Side-chain edits in a nanobody against sunflower lipid-transfer protein AP10

The target was the non-specific lipid-transfer protein AP10 from Helianthus annuus.

Target sequence: ITCNDVTGNLTPCLPYLRSGGKPTPACCAGAKKLLGATRTQADRRTACKCAKTAAPQLKVRPDMASSLPGKCGISTSIPINPNVNCNTIP

Starting nanobody, numbered sequentially along the chain: QLQLQESGPGLVKPSETLSLTCTVSGGSDFFVNSLLGWIRQPPGKGLEWIGHIFHVVFPDYNPSLENRVTISVDTSKNQFSLKLSSVTAADTAVYYCARRRFSDDTGGLEIVRGQGTLVTVSS

All structures and binding outcomes here were predicted, with no affinity measurements behind them.

1. The first candidate combined Asn33Trp in CDR1 with Phe54Glu in CDR2. In the starting nanobody, the initial parent, Asn33 grazed target Asn4 and Thr7, while Phe54 packed against target Leu14 and Leu58. The candidate was a much poorer predicted binder and was discarded. It had no reliable bound pose. Placing a charge against leucines was probably costly, although the bulky tryptophan may also have contributed.

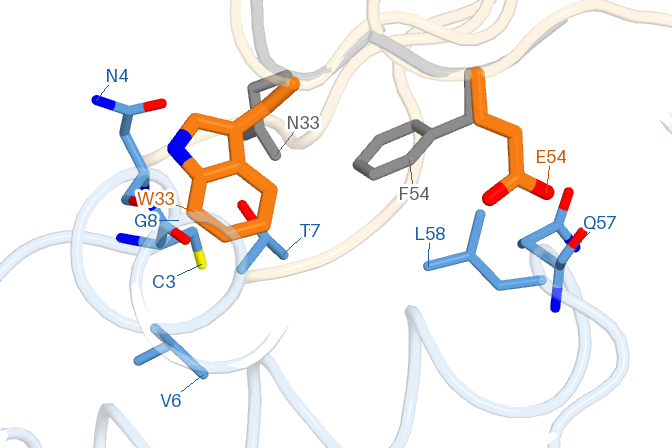
Asn33Trp and Phe54Glu overlaid on the parent's pose, with old side chains gray, new ones orange and target residues, including Asn4, Thr7 and Leu58, blue. The close-ups each come from a single predicted structure, whose polar contacts are dashed; some don't hold up in repeat predictions, and the text doesn't count them.

2. Arg100Phe and Gly107Ser changed CDR3, where Arg100 hydrogen-bonded to target Gln57 and the Gly107 backbone to target Thr53. Predicted binding was about the same, and the parent was kept. Neither new residue held a steady contact, but binder Phe102 gained packing on target Leu58, and binder Thr106 on target Lys49. These gains may have offset the lost hydrogen bonds.

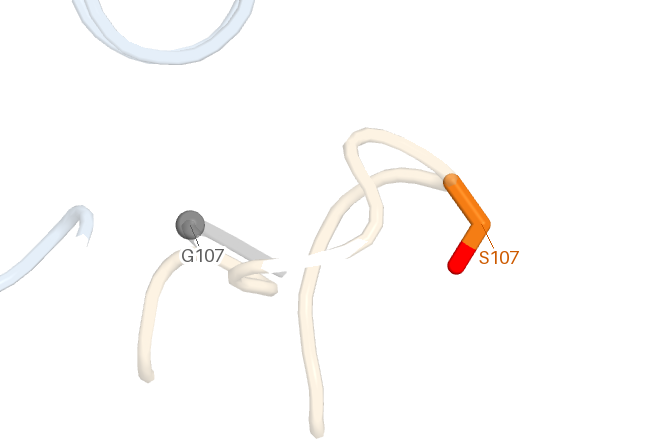
Gly107Ser, with the parent overlaid on the candidate's pose and no target residue near enough to draw.

3. Val32Ile was paired with Phe58Ser. Val32 had no lasting contact, whereas Phe58 lay against target Leu14 and Pro15. The pair was predicted to bind worse and was dropped. The complex could not be modelled with confidence. Loss of the aromatic ring from a nonpolar patch was the likelier cause, though the edits were not separated.

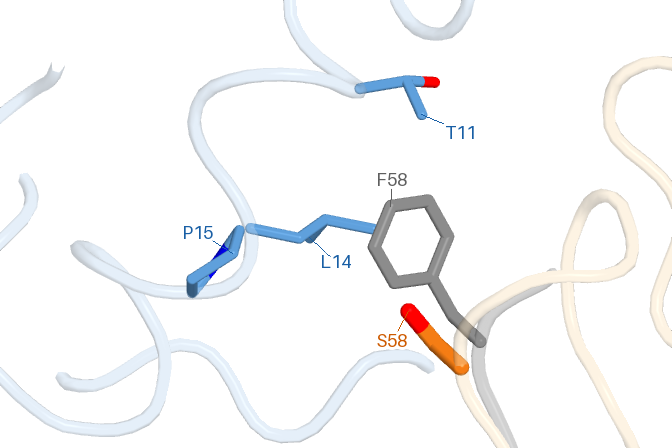
Phe58Ser beside target Thr11, Leu14 and Pro15.

4. Phe102Trp enlarged a CDR3 ring that rested on target Thr7, Thr53, Ala54 and Gln57. The edit was computed to be roughly neutral and was not adopted. Tryptophan packed on target Cys3 and Ala54, suggesting that a larger ring could fit by trading some contacts for others.

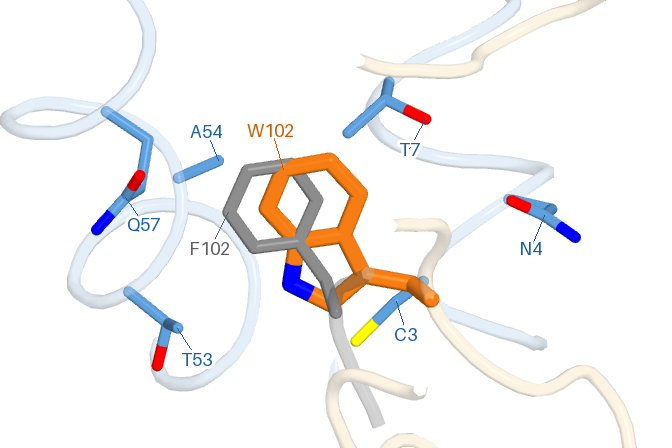
Phe102Trp among target Cys3, Thr7, Thr53, Ala54 and Gln57.

5. Phe54Ser and Gly107Arg replaced the ring on target Leu14 and Leu58 and the glycine whose backbone bonded to target Thr53. This candidate was predicted to bind far worse, so the parent stayed. No dependable pose emerged. Serine may have left the leucines uncovered, and arginine may have crowded the close approach of CDR3.

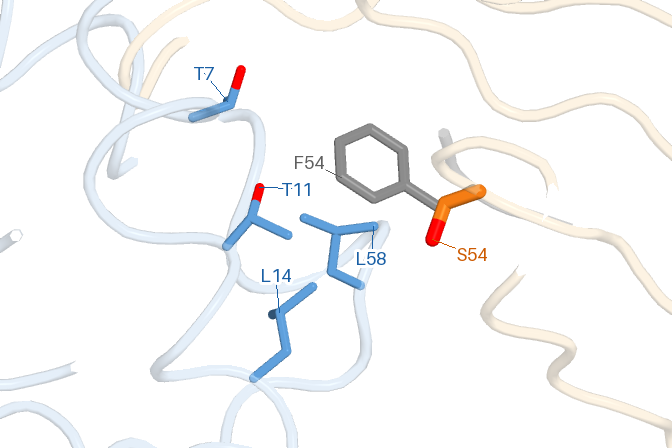
Phe54Ser overlaid on the parent's pose, near target Thr7, Thr11, Leu14 and Leu58.

6. Phe102Tyr added a hydroxyl to the ring touching target Thr7, Thr53, Ala54 and Gln57. It was computed to be strongly unfavorable and was rejected. The nanobody's placement became uncertain. Since tryptophan had been tolerated, size alone was an unlikely explanation; the hydroxyl may have pointed into a spot with neither room nor a hydrogen-bond partner.

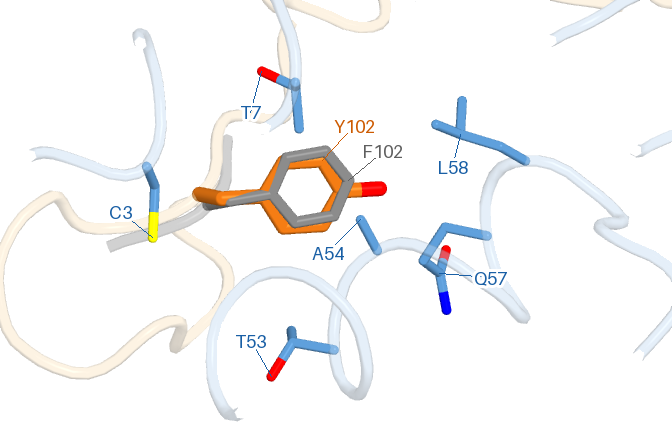
Phe102Tyr among target Thr7, Thr53, Ala54 and Gln57.

7. Asn33Met came with Arg100Gln. Asn33 lightly touched target Asn4 and Thr7, and Arg100 hydrogen-bonded to target Gln57. The candidate was a better predicted binder and became the parent. Met33 packed on target Asn4, Thr7 and Gly8, while Gln100 made no steady contact. Binder Phe102 also reached target Cys3, and binder Asp60 lost its salt bridge to target Lys59. Added packing may have outweighed the polar losses, but neither edit could be credited alone.

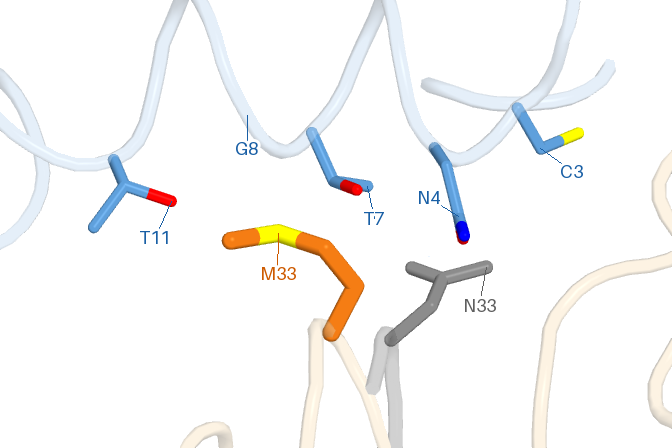
Asn33Met beside target Asn4, Thr7 and Gly8.

8. Met33Gly and Phe102Leu trimmed side chains that met at target Thr7. Met33 also touched target Asn4 and Gly8, and Phe102 target Cys3, Thr53, Ala54 and Gln57. The result was a much poorer predicted binder and was set aside. It lacked a credible pose, perhaps because too much packing was removed from one region at once.

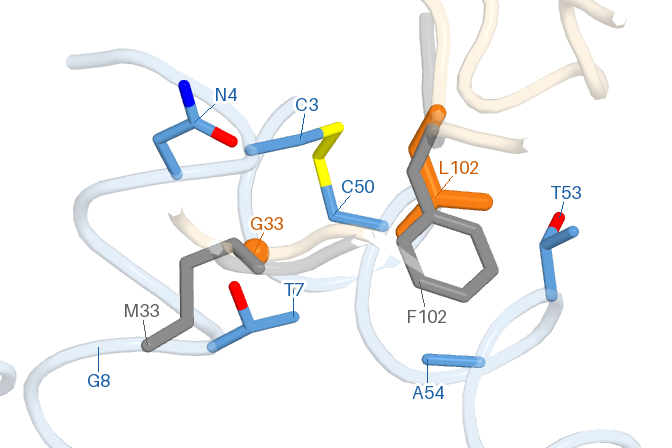
Met33Gly and Phe102Leu near target Cys3, Asn4, Thr7, Thr53 and Ala54.

9. Ser103Thr added a methyl group to a CDR3 residue that only brushed target Cys3 and Cys50. It was predicted to bind worse and was not kept. Threonine made the same faint contacts, which left the decline unexplained.

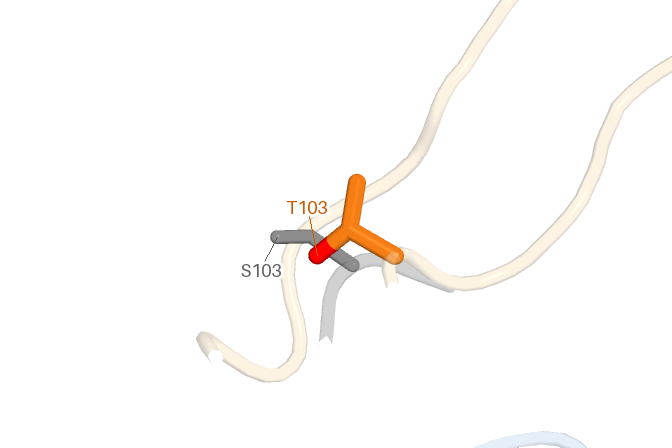
Ser103Thr, with no target residue near enough to draw.

10. Ser103Tyr put a large ring in place of the same serine, at the edge of target Cys3 and Cys50. The edit was computed to be highly unfavorable and was discarded. No bound arrangement was convincing. Together with the threonine result, this suggested that the loop had little room at this position.

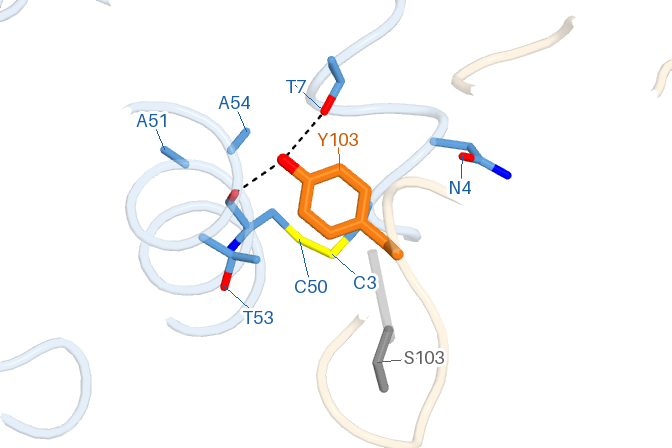
Ser103Tyr among target Cys3, Cys50, Thr53 and Ala54.

11. Leu109Tyr replaced a CDR3 leucine lying against target Gln57. Predicted binding was far worse, and leucine was retained. With no trustworthy pose, the cause was uncertain, but a longer, rigid side chain may not have fitted against the target helix.

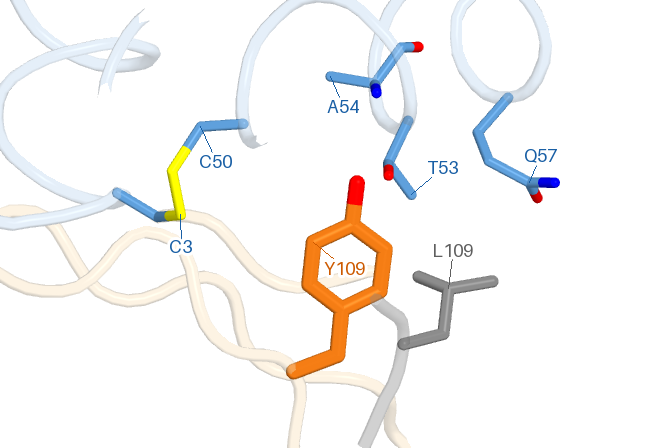
Leu109Tyr overlaid on the parent's pose, near target Thr53, Ala54 and Gln57.

12. Phe102Arg and Ser103Met altered neighbors in CDR3. Phe102 covered target Cys3, Thr7, Thr53, Ala54 and Gln57, while Ser103 skimmed target Cys3 and Cys50. The candidate was a far poorer predicted binder and went no further. Its binding mode was unresolved. Either a charge in the ring's place or extra bulk at position 103 could have been responsible.

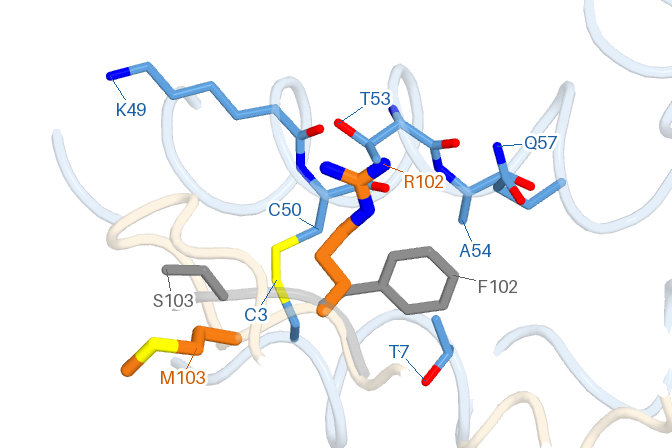
Phe102Arg and Ser103Met overlaid on the parent's pose, near target Cys3, Thr7, Cys50 and Thr53.

13. Leu35Trp enlarged a CDR1 residue that packed on target Gln57. This candidate was predicted to bind better and became the parent. Trp35 packed on target Gln57 and Leu58 and hydrogen-bonded to the Gln57 backbone. Further hydrogen bonds linked binder Gln100 to target Gln57, and binder Asp104 and the Phe102 backbone to target Asn4. In exchange, Met33 lost its packing on target Asn4, Phe102 its packing on target Gln57, and Asp104 its bond to the target Cys3 backbone. The indole probably suited this site by offering both a broad face and a hydrogen-bond donor.

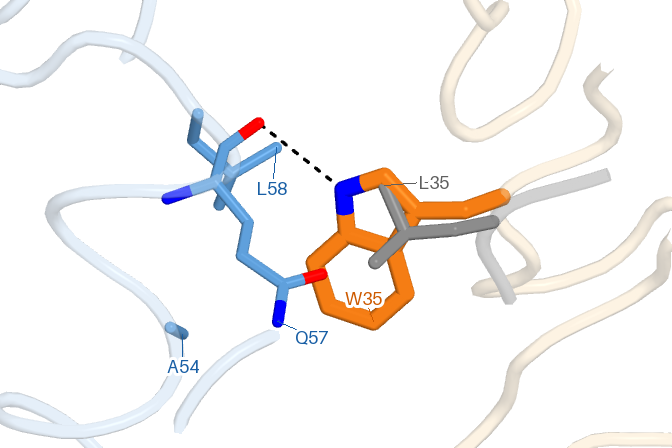
Leu35Trp beside target Ala54, Gln57 and Leu58.

14. His55Asp introduced a negative charge in CDR2, where histidine just reached target Thr11. Predicted binding was essentially unchanged, and the parent stood. Aspartate touched the same threonine just as lightly, consistent with a peripheral position.

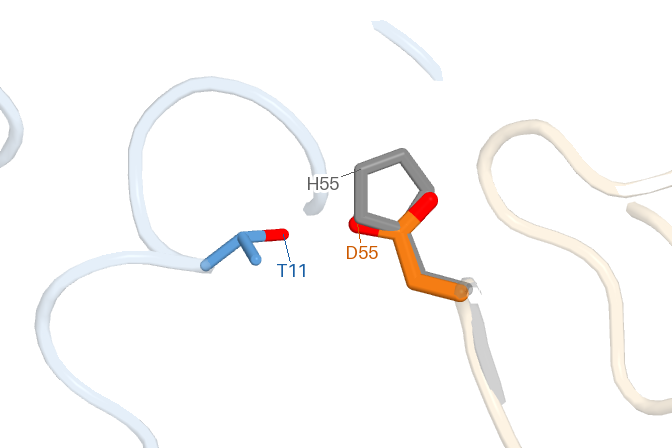
His55Asp beside target Thr11.

15. Met33Gly and Val56Gly removed side chains from CDR1 and CDR2. Met33 by then packed on target Thr7, Gly8 and Thr11, while Val56 had no stable contact. The pair was computed to be favorable and was carried forward. Gly33 only grazed target Asn4, and Gly56 made no steady contact, so the contacts did not explain the gain. Glycine may have let the loops settle more easily. Methionine was evidently dispensable here, which cast suspicion on Phe102Leu in candidate 8, although that parent lacked Trp35.

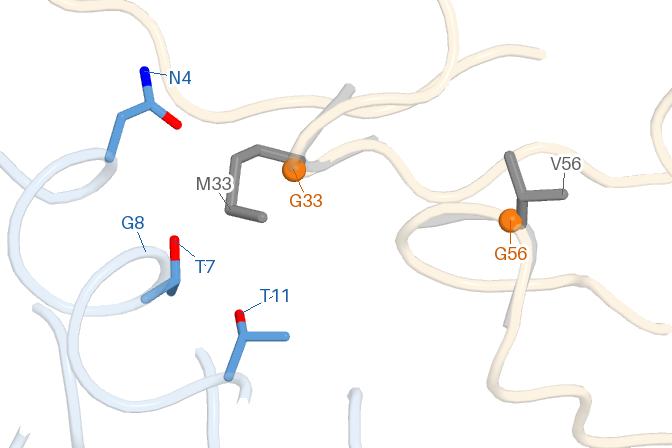
Met33Gly and Val56Gly with target Asn4, Thr7, Gly8 and Thr11.

16. Phe102Met replaced the ring that packed on target Cys3, Thr7, Thr53 and Ala54, at a residue whose backbone bonded to target Asn4. The candidate was a poorer predicted binder and was dropped. Methionine touched target Cys3, Cys50, Thr53 and Ala54, but gave up Thr7 and Asn4. Binder Gly107 gained a backbone bond to target Thr53, while Trp35 lost its bond to target Gln57, and binder Phe58 and Pro59 lost contact with target Arg18. A rigid ring at 102 may thus have helped to seat the other loops.

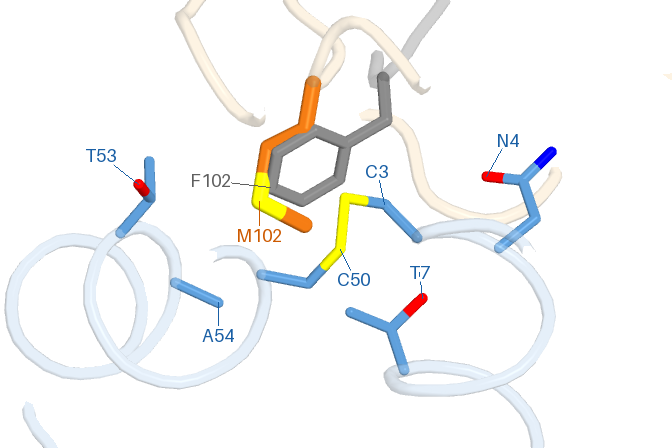
Phe102Met among target Cys3, Thr7, Cys50, Thr53 and Ala54.

17. Trp35Leu and Phe54Leu exchanged aromatic residues for leucines. Trp35 engaged target Gln57 and Leu58, and Phe54 covered target Leu14 and Leu58. The candidate was predicted to bind far worse, and the parent was kept. Leu35 scarcely reached its partners, and Leu54 held only target Leu58. Binder His55 shifted from target Thr11 to Thr7 and Gly8, and the hydrogen bonds from binder Pro59 to target Arg18 and binder Gln100 to target Gln57 disappeared. The leucines were probably too small to span this patch, though their separate effects were unknown.

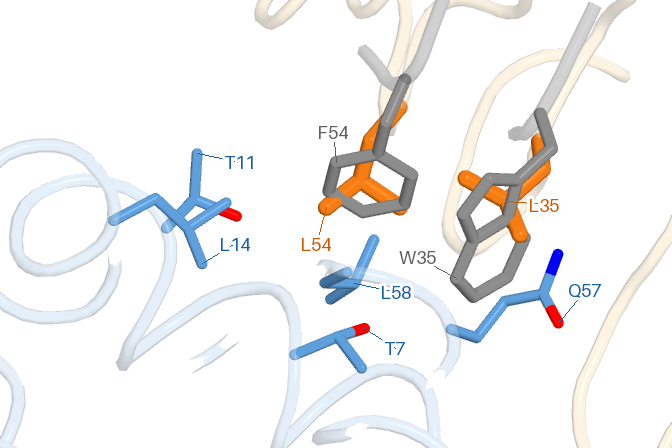
Trp35Leu and Phe54Leu near target Leu14, Gln57 and Leu58.

Candidate 15 was the best overall. It differed from the start by Asn33Gly, Leu35Trp, Val56Gly and Arg100Gln, and was a far better predicted binder, with a confidently modelled interface.

Final sequence: QLQLQESGPGLVKPSETLSLTCTVSGGSDFFVGSWLGWIRQPPGKGLEWIGHIFHGVFPDYNPSLENRVTISVDTSKNQFSLKLSSVTAADTAVYYCARQRFSDDTGGLEIVRGQGTLVTVSS

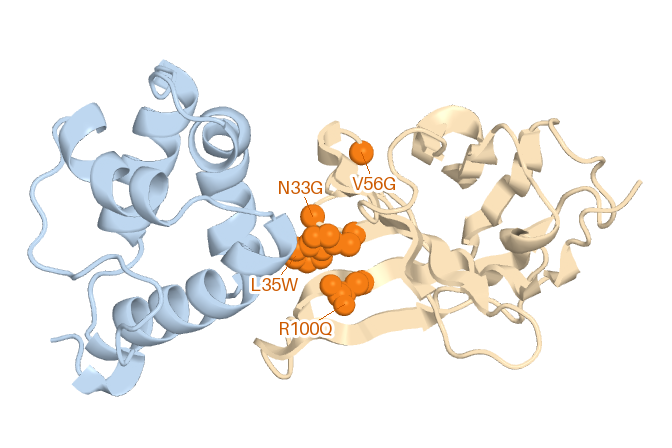
The final complex, with the target pale blue, the binder pale orange and side chains that differ from the start as orange spheres.

The predictions favored aromatic side chains from all three binder loops. Trp35 paired packing with a backbone hydrogen bond at target Gln57, Phe54 covered target Leu14 and Leu58, and Phe58 lay on target Leu14, Pro15 and Arg18. Position 102, against target Cys3, Thr7, Thr53 and Ala54, suited phenylalanine and tolerated tryptophan. Around these, the model retained leucine at 109, a salt bridge from binder Asp60 to target Arg18, and hydrogen bonds from binder Gln100 and Asp104 to target Gln57 and Asn4, respectively. Serine was preferred at 103, and glycines at 33 and 56 were favored as a pair.

The predictions disfavored tyrosine or methionine at binder position 102, larger residues at 103 and tyrosine at 109. Candidates that lost the ring at 54 or 58, or carried leucine or arginine at 102, were also poorer predicted binders, although each bore a second edit.